The binder covers a largely helical surface of an IclR family transcriptional regulator from Loigolactobacillus bifermentans. Two stretches of helix, far apart in sequence, present a mixture of small or hydrophobic side chains and polar glutamines and threonines. The binder is a 114-residue nanobody, numbered sequentially along its chain. All structures and effects described here are computed, each effect coming from a comparison of predicted interfaces, and none has been measured.

Target sequence: MLTMPNTLVKGLQILDWLQQRPSATLTEISTALHYNKTTTYRLLDTLIGLNKVQKNQRQYAVVRLDLPQLNWLAVTVTQQLVQQFHVTAYVGVRQQANVVITQVIPTASDPMAYRKLGKTVPFYESALGKAIVANLPAPDQALCLQQLHPTARTKFTLNDRQALIQNLALINAQGYALDDEESTLGLRCLAVPLQLPAQVQAALAISGNFNQLPRRQFKQLAQALQACRDTLAVQWG

Starting binder: QVQLVETGGGLVQPGGSLRLSCTASGFTFDTGFMTWYRQAPGKQRELVAVINAEDNKPNYTDSVRGRFTISRDNTKNMVYLQMNSLKPEDTAVYYCNVLLNDSWGQGTQVTVSS

The predicted pose of the binder on its target:
């Protein structure tokens, strides 16, 4: 009989048990699986740190990321953004303190943008990442900020902790993120967080040069992104 | 220019029904998403229902799912919202639109009074 790591088995059994219900308390999980509360709490805390479980008040639930569903639903709104505004559109999902680009619909003038598909970038280097992190609860924001490495991609990169905290607060208050030459000189990006079930932490973005994303259009473009966000939220569920 | 006209609102008792209609001039409801929004007094306008023109698949917010039905008539270039089992919290001005259009019609008032 092969011996399996006991901690891994217990963690997977917690996930399997939780998948069969909308949520549960620490006591419910501990009692159902016959694990003591201390062990159950530590396993849940680990699963939360791995973004496999989330906690709301006293209730724990599995983070349910259905990436194929997200990408399938999002393609209609990303295509509309590209067609109407002649910009490149992106979807990204959170991976700890990073974002993974999971969809790219290039504008006709930048067909090579598809090469960003699958790239992982630190949250502070992209409008996508800043939009997601700004929308996180304060403890989760703090964890992302602890992983901050002060490197600058451009002279405009927000690599100072206090500047980034202020920018995240602005993003939260205004409802959209701006990357104004912070990742690449001459490139602008706007992003909004997607309002999907709490298990899915994702964002929608557009990018282009100064002619494609002029400052005078930022409000209009942000409103367009927010309308797409709302449409996706309704489609999801 | 795109012009949107909403009709069919009125005063109804709780549990009643209304059917809203939306007409458009200046374009055809044949691509993208047709939408219904509502705005209660003192609140922000909120999306209620969408229908995808390409596959006619409707979707709804949780607050109206099972009670409201969005539909289209391709031959008349119209979008509808059938509202059943109306509640006082459904009281609002209802607007139709298409995704990414930034012009709004006058809306149609729905009042559900107990």
């Amino acid at each position: 009989m092969l011996t399996m790591p006991n901690t891994l088995v217990k963690g997977l059994q917690i996930l399997d048990w939780l998948q069969q219900r909308p949520s549960a308390t620490l006591t419910e999980i501990s009692t159902a699986l016959h694990y003591n509360k201390t062990t159950t709490y530590r396993l849940l805390d680990t699963l939360i740190g791995l973004n496999k479980v989330q906690k709301n008040q006293r209730q724990y639930a599995v983070v349910r990321l259905d990436l194929p569903q997200l990408n399938w639903l999002a393609v209609t709104v990303t295509q509309q953004l590209v067609q109407q505004f002649h910009v490149t559109a992106y979807v990204g999902v959170r991976q700890q303190a990073n974002v993974v680009i999971t969809q790219v619909i290039p504008t006709a003038s930048d067909p090579m943008a598809y090469r960003k598909l699958g790239k992982t970038v630190p949250f502070y280097e992209s409008a996508l990442g800043k939009a997601i992190v700004a929308n996180l609860p304060a403890p989760d924001q703090a964890l992302c900020l602890q992983q901050l490495h002060p490197t600058a991609r451009t002279k405009f990169t927000l690599n100072d902790r206090q500047a980034l905290i202020q920018n995240l607060a602005l993003i939260n208050a205004q409802g959209y993120a701006l990357d104004d030459e912070e990742s690449t000189l001459g490139l602008r990006c706007l992003a909004v967080p997607l309002q999907l079930p709490a298990q899915v932490q994702a964002a929608l973005a557009i990018s282009g040069n100064f002619n494609q994303l002029p400052r005078r259009q930022f409000k209009q473009l942000a409103q367009a992104l927010q309308a797409c966000r709302d449409t996706l939220a309704v489609q999801w569920g | 220019q795109v012009q949107l006209v909403e009709t069919g609102g009125g005063l109804v008792q709780p549990g009643g029904s209304l059917r809203l209609s939306c007409t458009a001039s200046g374009f055809t409801f044949d691509t993208g998403f047709m939408t219904w929004y509502r705005q209660a007094p003192g609140k922000q306008r909120e999306l209620v229902a969408v229908i995808n023109a390409e596959d006619n698949k409707p979707n709804y917010t949780d607050s109206v799912r099972g009670r409201f039905t969005i539909s289209r008539d391709n031959t008349k270039n119209m979008v509808y919202l059938q509202m059943n089992s109306l509640k006082p919290e459904d009281t609002a001005v209802y607007y139709c639109n298409v995704l990414l259009n930034d012009s709004w019609g006058q809306g149609t008032q729905v009042t559900v009074s107990s």

In the starting model, the binder's CDR3 lies across both helices, with L99 against target V77, A227 and C228, and L100 against target Q80, L81, Q84 and A224. The L100 backbone also hydrogen bonds to Q84. F33 in CDR1 meets target T76, V77, T231 and Q235. Framework L47 and the CDR2 residues V50 and N59 gather around target V234, while framework R65 hydrogen bonds to the backbone of target G237.

All mutations are in the binder. Each variant is built from and compared with the reference, the best design so far, which is initially the starting binder.

## Variant 1: L99P/L100Y

With L99P/L100Y, predicted binding moves sharply downward. The model finds no reliable pose to replace the one in which the two CDR3 leucines span the helices. Proline restricts the backbone and tyrosine adds a bulky ring, so either could disturb the fit.

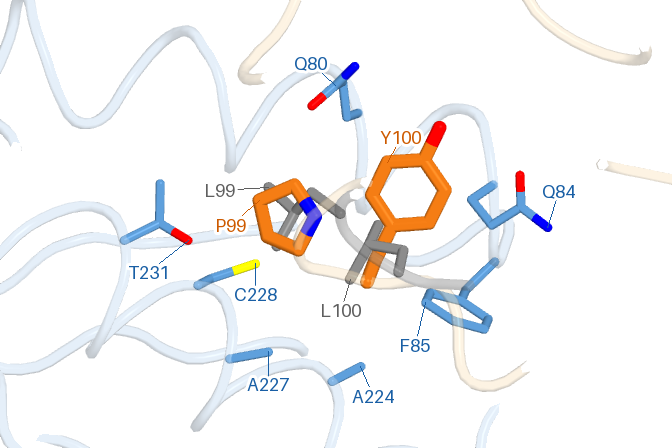
L99P/L100Y near target Q80, Q84, A227 and C228, with old side chains in gray, new ones in orange and target residues in blue. Throughout, dashed lines are the polar contacts of just the one model drawn; the text goes by what most predictions agree on, which may be fewer bonds.

## Variant 2: L99K/L100T

Introduced into this binder, L99K/L100T is a major setback for predicted binding. The complex can no longer be placed with confidence. Lysine brings a charge to the nonpolar patch at target V77, A227 and C228, and threonine has less reach than leucine. Both are plausible costs.

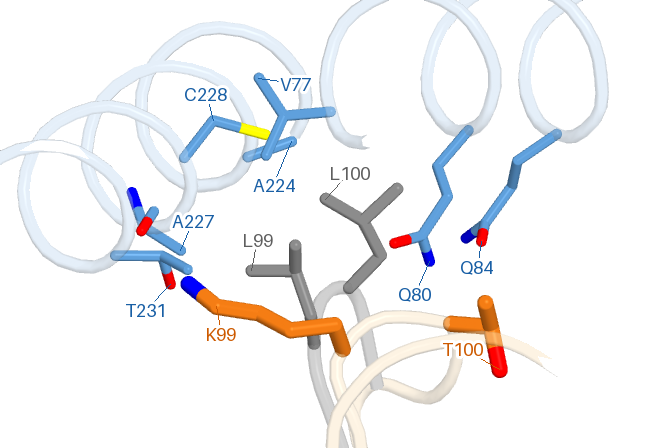
L99K/L100T laid onto the reference pose, near target V77, Q80, Q84 and A227.

## Variant 3: L99F/L100V

L99F/L100V greatly hinders modelled binding. Both side chains remain hydrophobic, yet no dependable pose emerges. With a ring at 99 and a shorter branch at 100, the result suggests that this surface is sensitive to shape as well as polarity.

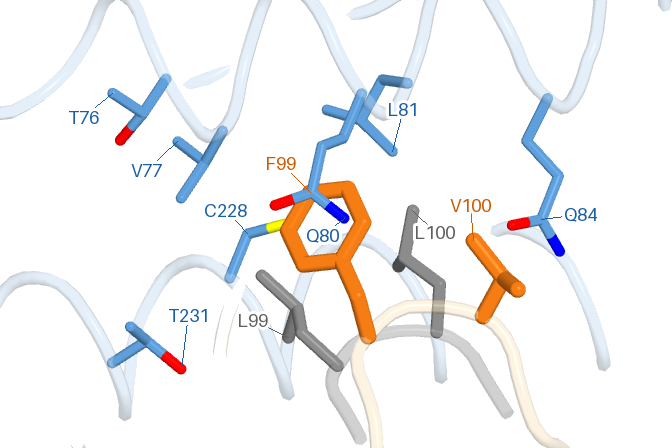
L99F/L100V laid onto the reference pose, near target V77, Q80, L81 and C228.

## Variant 4: N59S/D102S

After N59S/D102S, the binder is predicted to hold the target more tightly than the reference does. In CDR2, S59 keeps the contacts that asparagine made with target V234 and Q235. In CDR3, D102 only grazed target Q220, and S102 makes no lasting contact. These contacts do not explain the gain, which could come from either mutation. This variant becomes the reference.

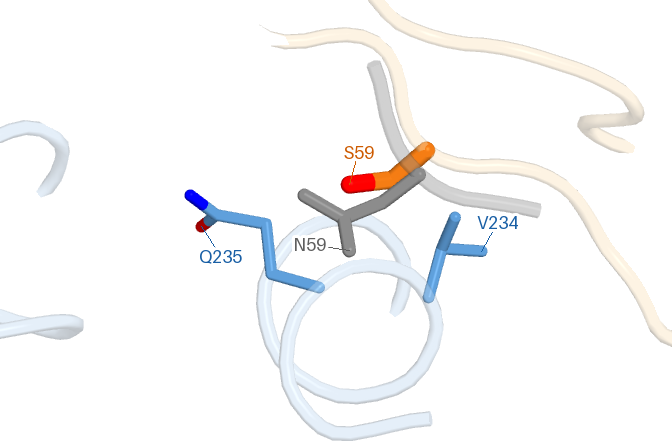
N59S beside target V234 and Q235.

## Variant 5: G32Y/L100S

When G32Y/L100S is tried, binding drops steeply in the model. The pose becomes uncertain. In the reference, G32 in CDR1 just brushes target Q80, whereas L100 makes broad contacts that now include target F85. Serine is probably too small and polar to replace that leucine, although the added tyrosine may also interfere.

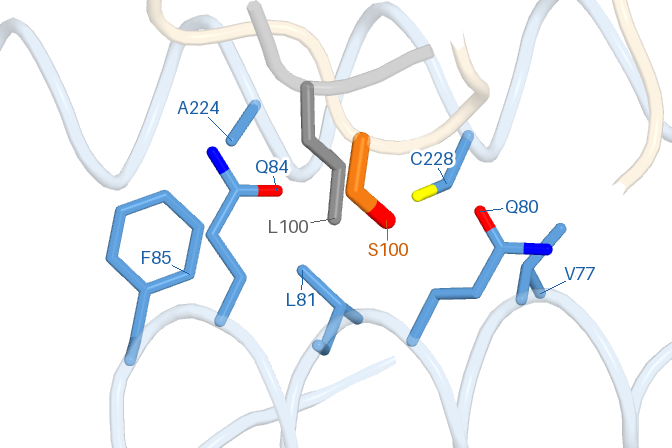
L100S near target Q80, L81, Q84 and F85.

## Variant 6: L100W/S102T

Relative to the reference, L100W/S102T makes a much poorer predicted binder. W100 retains only the packing against target Q84, losing Q80, L81, F85, A224 and the backbone hydrogen bond. T102 gains contact with target Q220 and Q223. The indole appears too large for the leucine's site, and the new contacts at the edge evidently do not compensate.

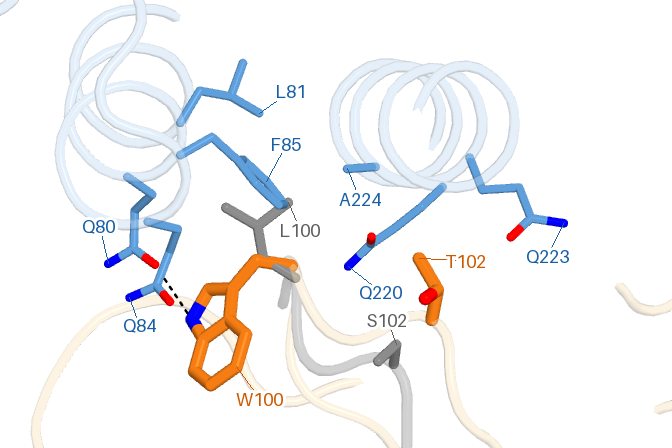
L100W/S102T with target L81, Q84, F85, Q220 and Q223.

## Variant 7: L99Y/L100V

Under L99Y/L100V, computed binding falls far below that of the reference. No trustworthy arrangement of the complex remains. As in variant 3, an aromatic ring replaces the leucine facing target A227 and C228 while its neighbour is shortened, and the two effects cannot be separated.

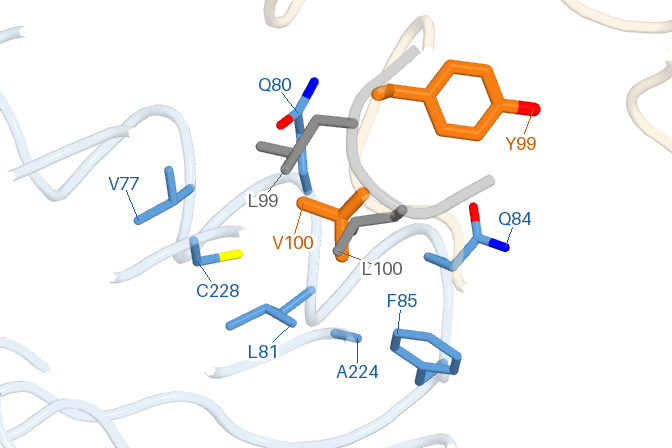
L99Y/L100V near target V77, Q80, L81 and C228.

## Variant 8: G32N/S59L

G32N/S59L is a severe setback for predicted binding. The model cannot settle on a pose, even with CDR3 unchanged. Leucine may crowd target V234 and Q235 where serine fitted, or the binder's CDR1 may depend on the backbone freedom of glycine.

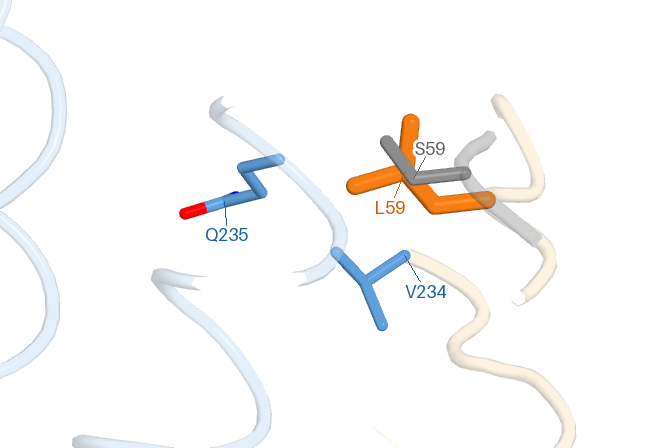
S59L beside target V234 and Q235.

## Variant 9: S59T/S102N

For this binder, S59T/S102N strongly hinders predicted binding. These modest changes leave the pose unresolved. Threonine adds just a methyl group beside target V234 and Q235, and asparagine replaces a serine with no stable target contact. Branching at 59 may fit badly, but the contacts offer no firm explanation.

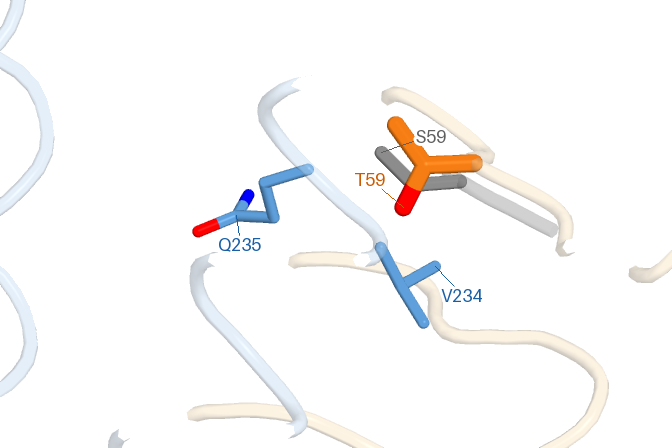
S59T beside target V234 and Q235.

## Variant 10: F33H/L100A

After F33H/L100A, the binder is expected to hold the target far more loosely. No convincing pose is found. Histidine puts a more polar ring where F33 lay against target T76, T231 and Q235, and alanine removes most of the side chain that reached target L81 and F85. Both probably weaken hydrophobic packing.

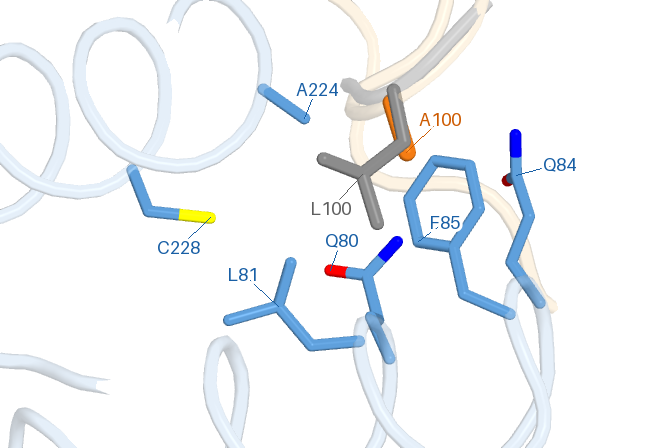
L100A laid onto the reference pose, near target Q80, L81, Q84 and F85.

## Variant 11: L99W/L100Q

With L99W/L100Q, predicted binding drops heavily. The binder again lacks a well-defined placement. Tryptophan may overfill the space beside target A227 and C228, while glutamine, though similar to leucine in size, brings a polar amide toward target L81.

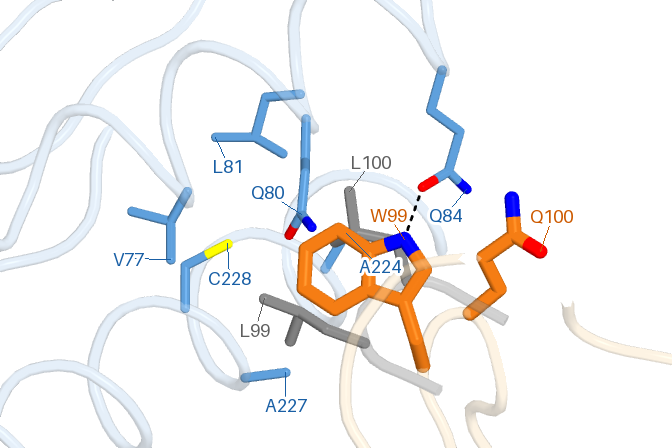
L99W/L100Q near target L81, Q84, A227 and C228.

## Variant 12: G32Y/S59G

G32Y/S59G yields a far poorer binder in the model. Y32 rests against target Q80 and Q83, but G59 hardly reaches V234 and Q235. Other contacts shift too: binder F33 trades target Q235 for Q80, binder V50 gains T231 and Q235, and binder L99 loses V77 and A227. The new contacts seem to come at the expense of CDR3's seating between the helices.

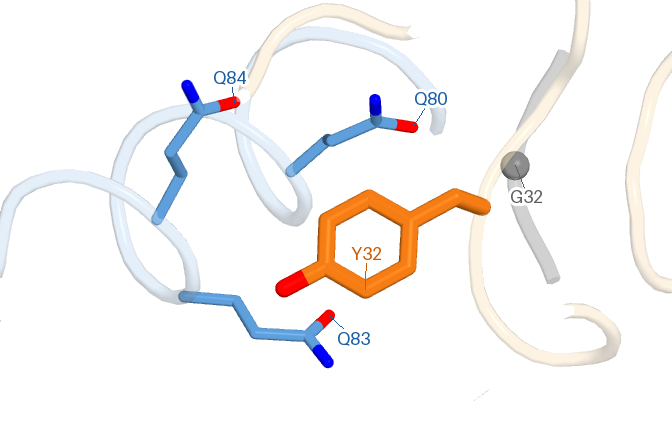
G32Y beside target Q80, Q83 and Q84.

## Variant 13: F33H/S59L

F33H/S59L sends modelled binding steeply downward. The pose is not reliably predicted. Both mutated positions border target Q235, with one becoming more polar and the other bulkier. Each mutation has appeared in another unfavorable pair, but neither has been tested alone.

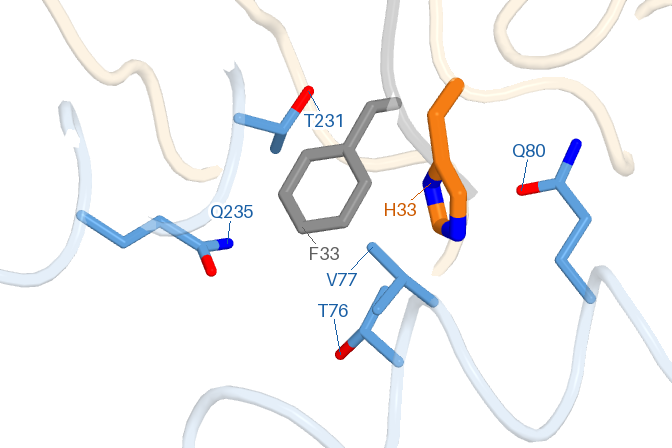
F33H near target T76, T231 and Q235.

## Variant 14: F33L/S102L

Introduced into the reference, F33L/S102L improves predicted binding. L33 keeps target T76 but gives up the ring's contacts with T231 and Q235. L102 packs against target Q220, which serine did not engage, and binder L47 gains target T231. A smaller hydrophobe at 33 may let the framework settle closer, or the longer side chain at 102 may supply useful packing. This variant becomes the reference.

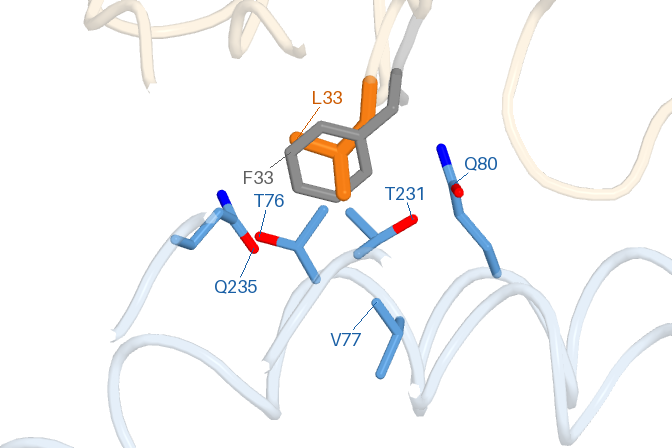
F33L near target T76, T231 and Q235.

## Variant 15: G32S/L100Y

G32S/L100Y hinders predicted binding. S32, like glycine, only skims target Q80. Y100 keeps target Q84 and F85 but loses Q80, L81, A224, C228 and the backbone hydrogen bond. Binder L47 and L99 also lose target T231 and A227, respectively. Some contacts form, including a hydrogen bond from binder N52 to target Q235, but the tyrosine ring seems unable to sit as deeply as leucine.

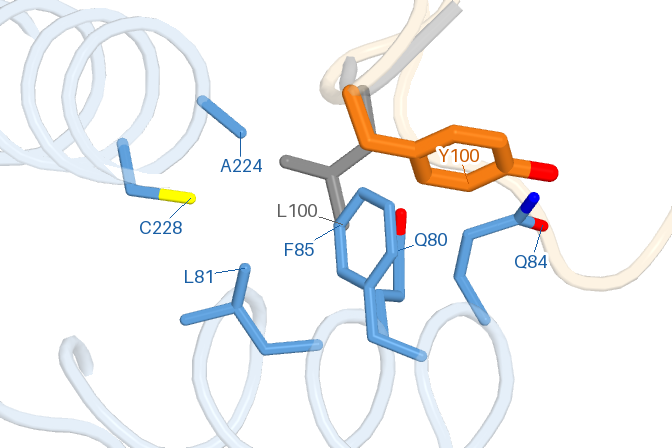
L100Y near target Q80, L81, Q84, F85 and A224.

## Variant 16: D55T/L99I

After D55T/L99I, the modelled binder grips the target more tightly than the reference does. Position 55 in CDR2 has no persistent target contact before or after. I99 keeps target A227 and C228 while releasing V77. Binder L33 gains target T231, and binder N52 forms a hydrogen bond to target T76. Isoleucine preserves leucine's size and nonpolar character and may allow a better seating, though removing the charge at 55 could also contribute. This variant becomes the reference.

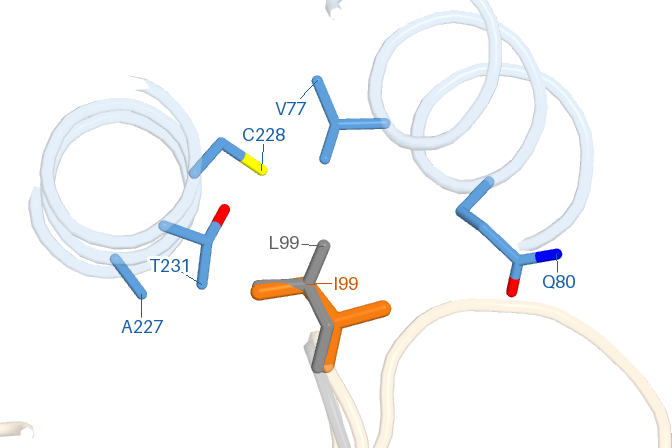
L99I near target V77, A227 and C228.

## Variant 17: G32H/L100T

With G32H/L100T, computed binding drops sharply. H32 packs against target Q80, which glycine scarcely met. T100 retains target Q80, L81 and Q84 but loses F85, A224 and the backbone hydrogen bond. Binder I99 gains target Q80 and T231, while binder L33 and L47 lose contacts and the bond from binder N52 to target T76 disappears. Threonine appears too short to bridge the helices, and histidine may add to the displacement.

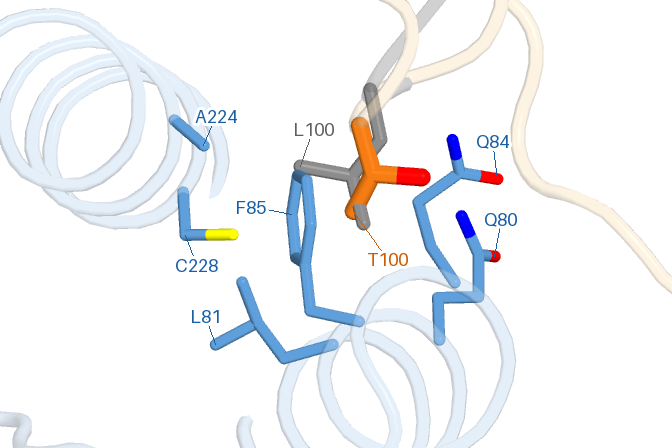
L100T near target Q80, L81, Q84, F85 and A224.

## The resulting design

The best design is variant 16, which carries F33L/D55T/N59S/L99I/D102L relative to the start. It is predicted to bind far better than the starting nanobody, and its interface is modelled with confidence.

Final binder: QVQLVETGGGLVQPGGSLRLSCTASGFTFDTGLMTWYRQAPGKQRELVAVINAETNKPSYTDSVRGRFTISRDNTKNMVYLQMNSLKPEDTAVYYCNVILNLSWGQGTQVTVSS

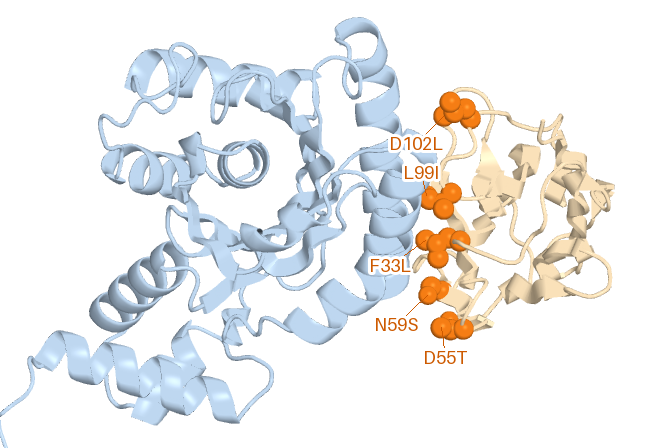
The whole final complex, with the target in pale blue, the binder in pale orange and the side chains that differ from the start as orange spheres.

## What the target wants

The predictions favor medium-sized aliphatic side chains across the two helices. Binder L100 packs against target Q80, L81, Q84, F85 and A224, and its backbone hydrogen bonds to Q84. Every variant replacing it fares worse, whether the new residue is smaller, polar or aromatic. Position 99 accepts leucine or isoleucine against target A227 and C228. Rings and lysine there appear unpromising, although they were only tried alongside changes at 100.

Around this core, the models favor leucine at binder position 33, against target T76, T231 and Q235, and a small serine at 59, beside target V234 and Q235. Binder L47 and V50 provide hydrophobic cover for target T231 and V234, binder N52 hydrogen bonds to target T76, and binder L102 reaches target Q220.

The predictions argue against replacing binder G32, placing histidine at 33, or using glycine, threonine or leucine at 59. Because all mutations came in pairs, these preferences are inferences from the pattern of results. Overall, the models favor keeping CDR3 seated between the helices over gaining peripheral contacts at its expense.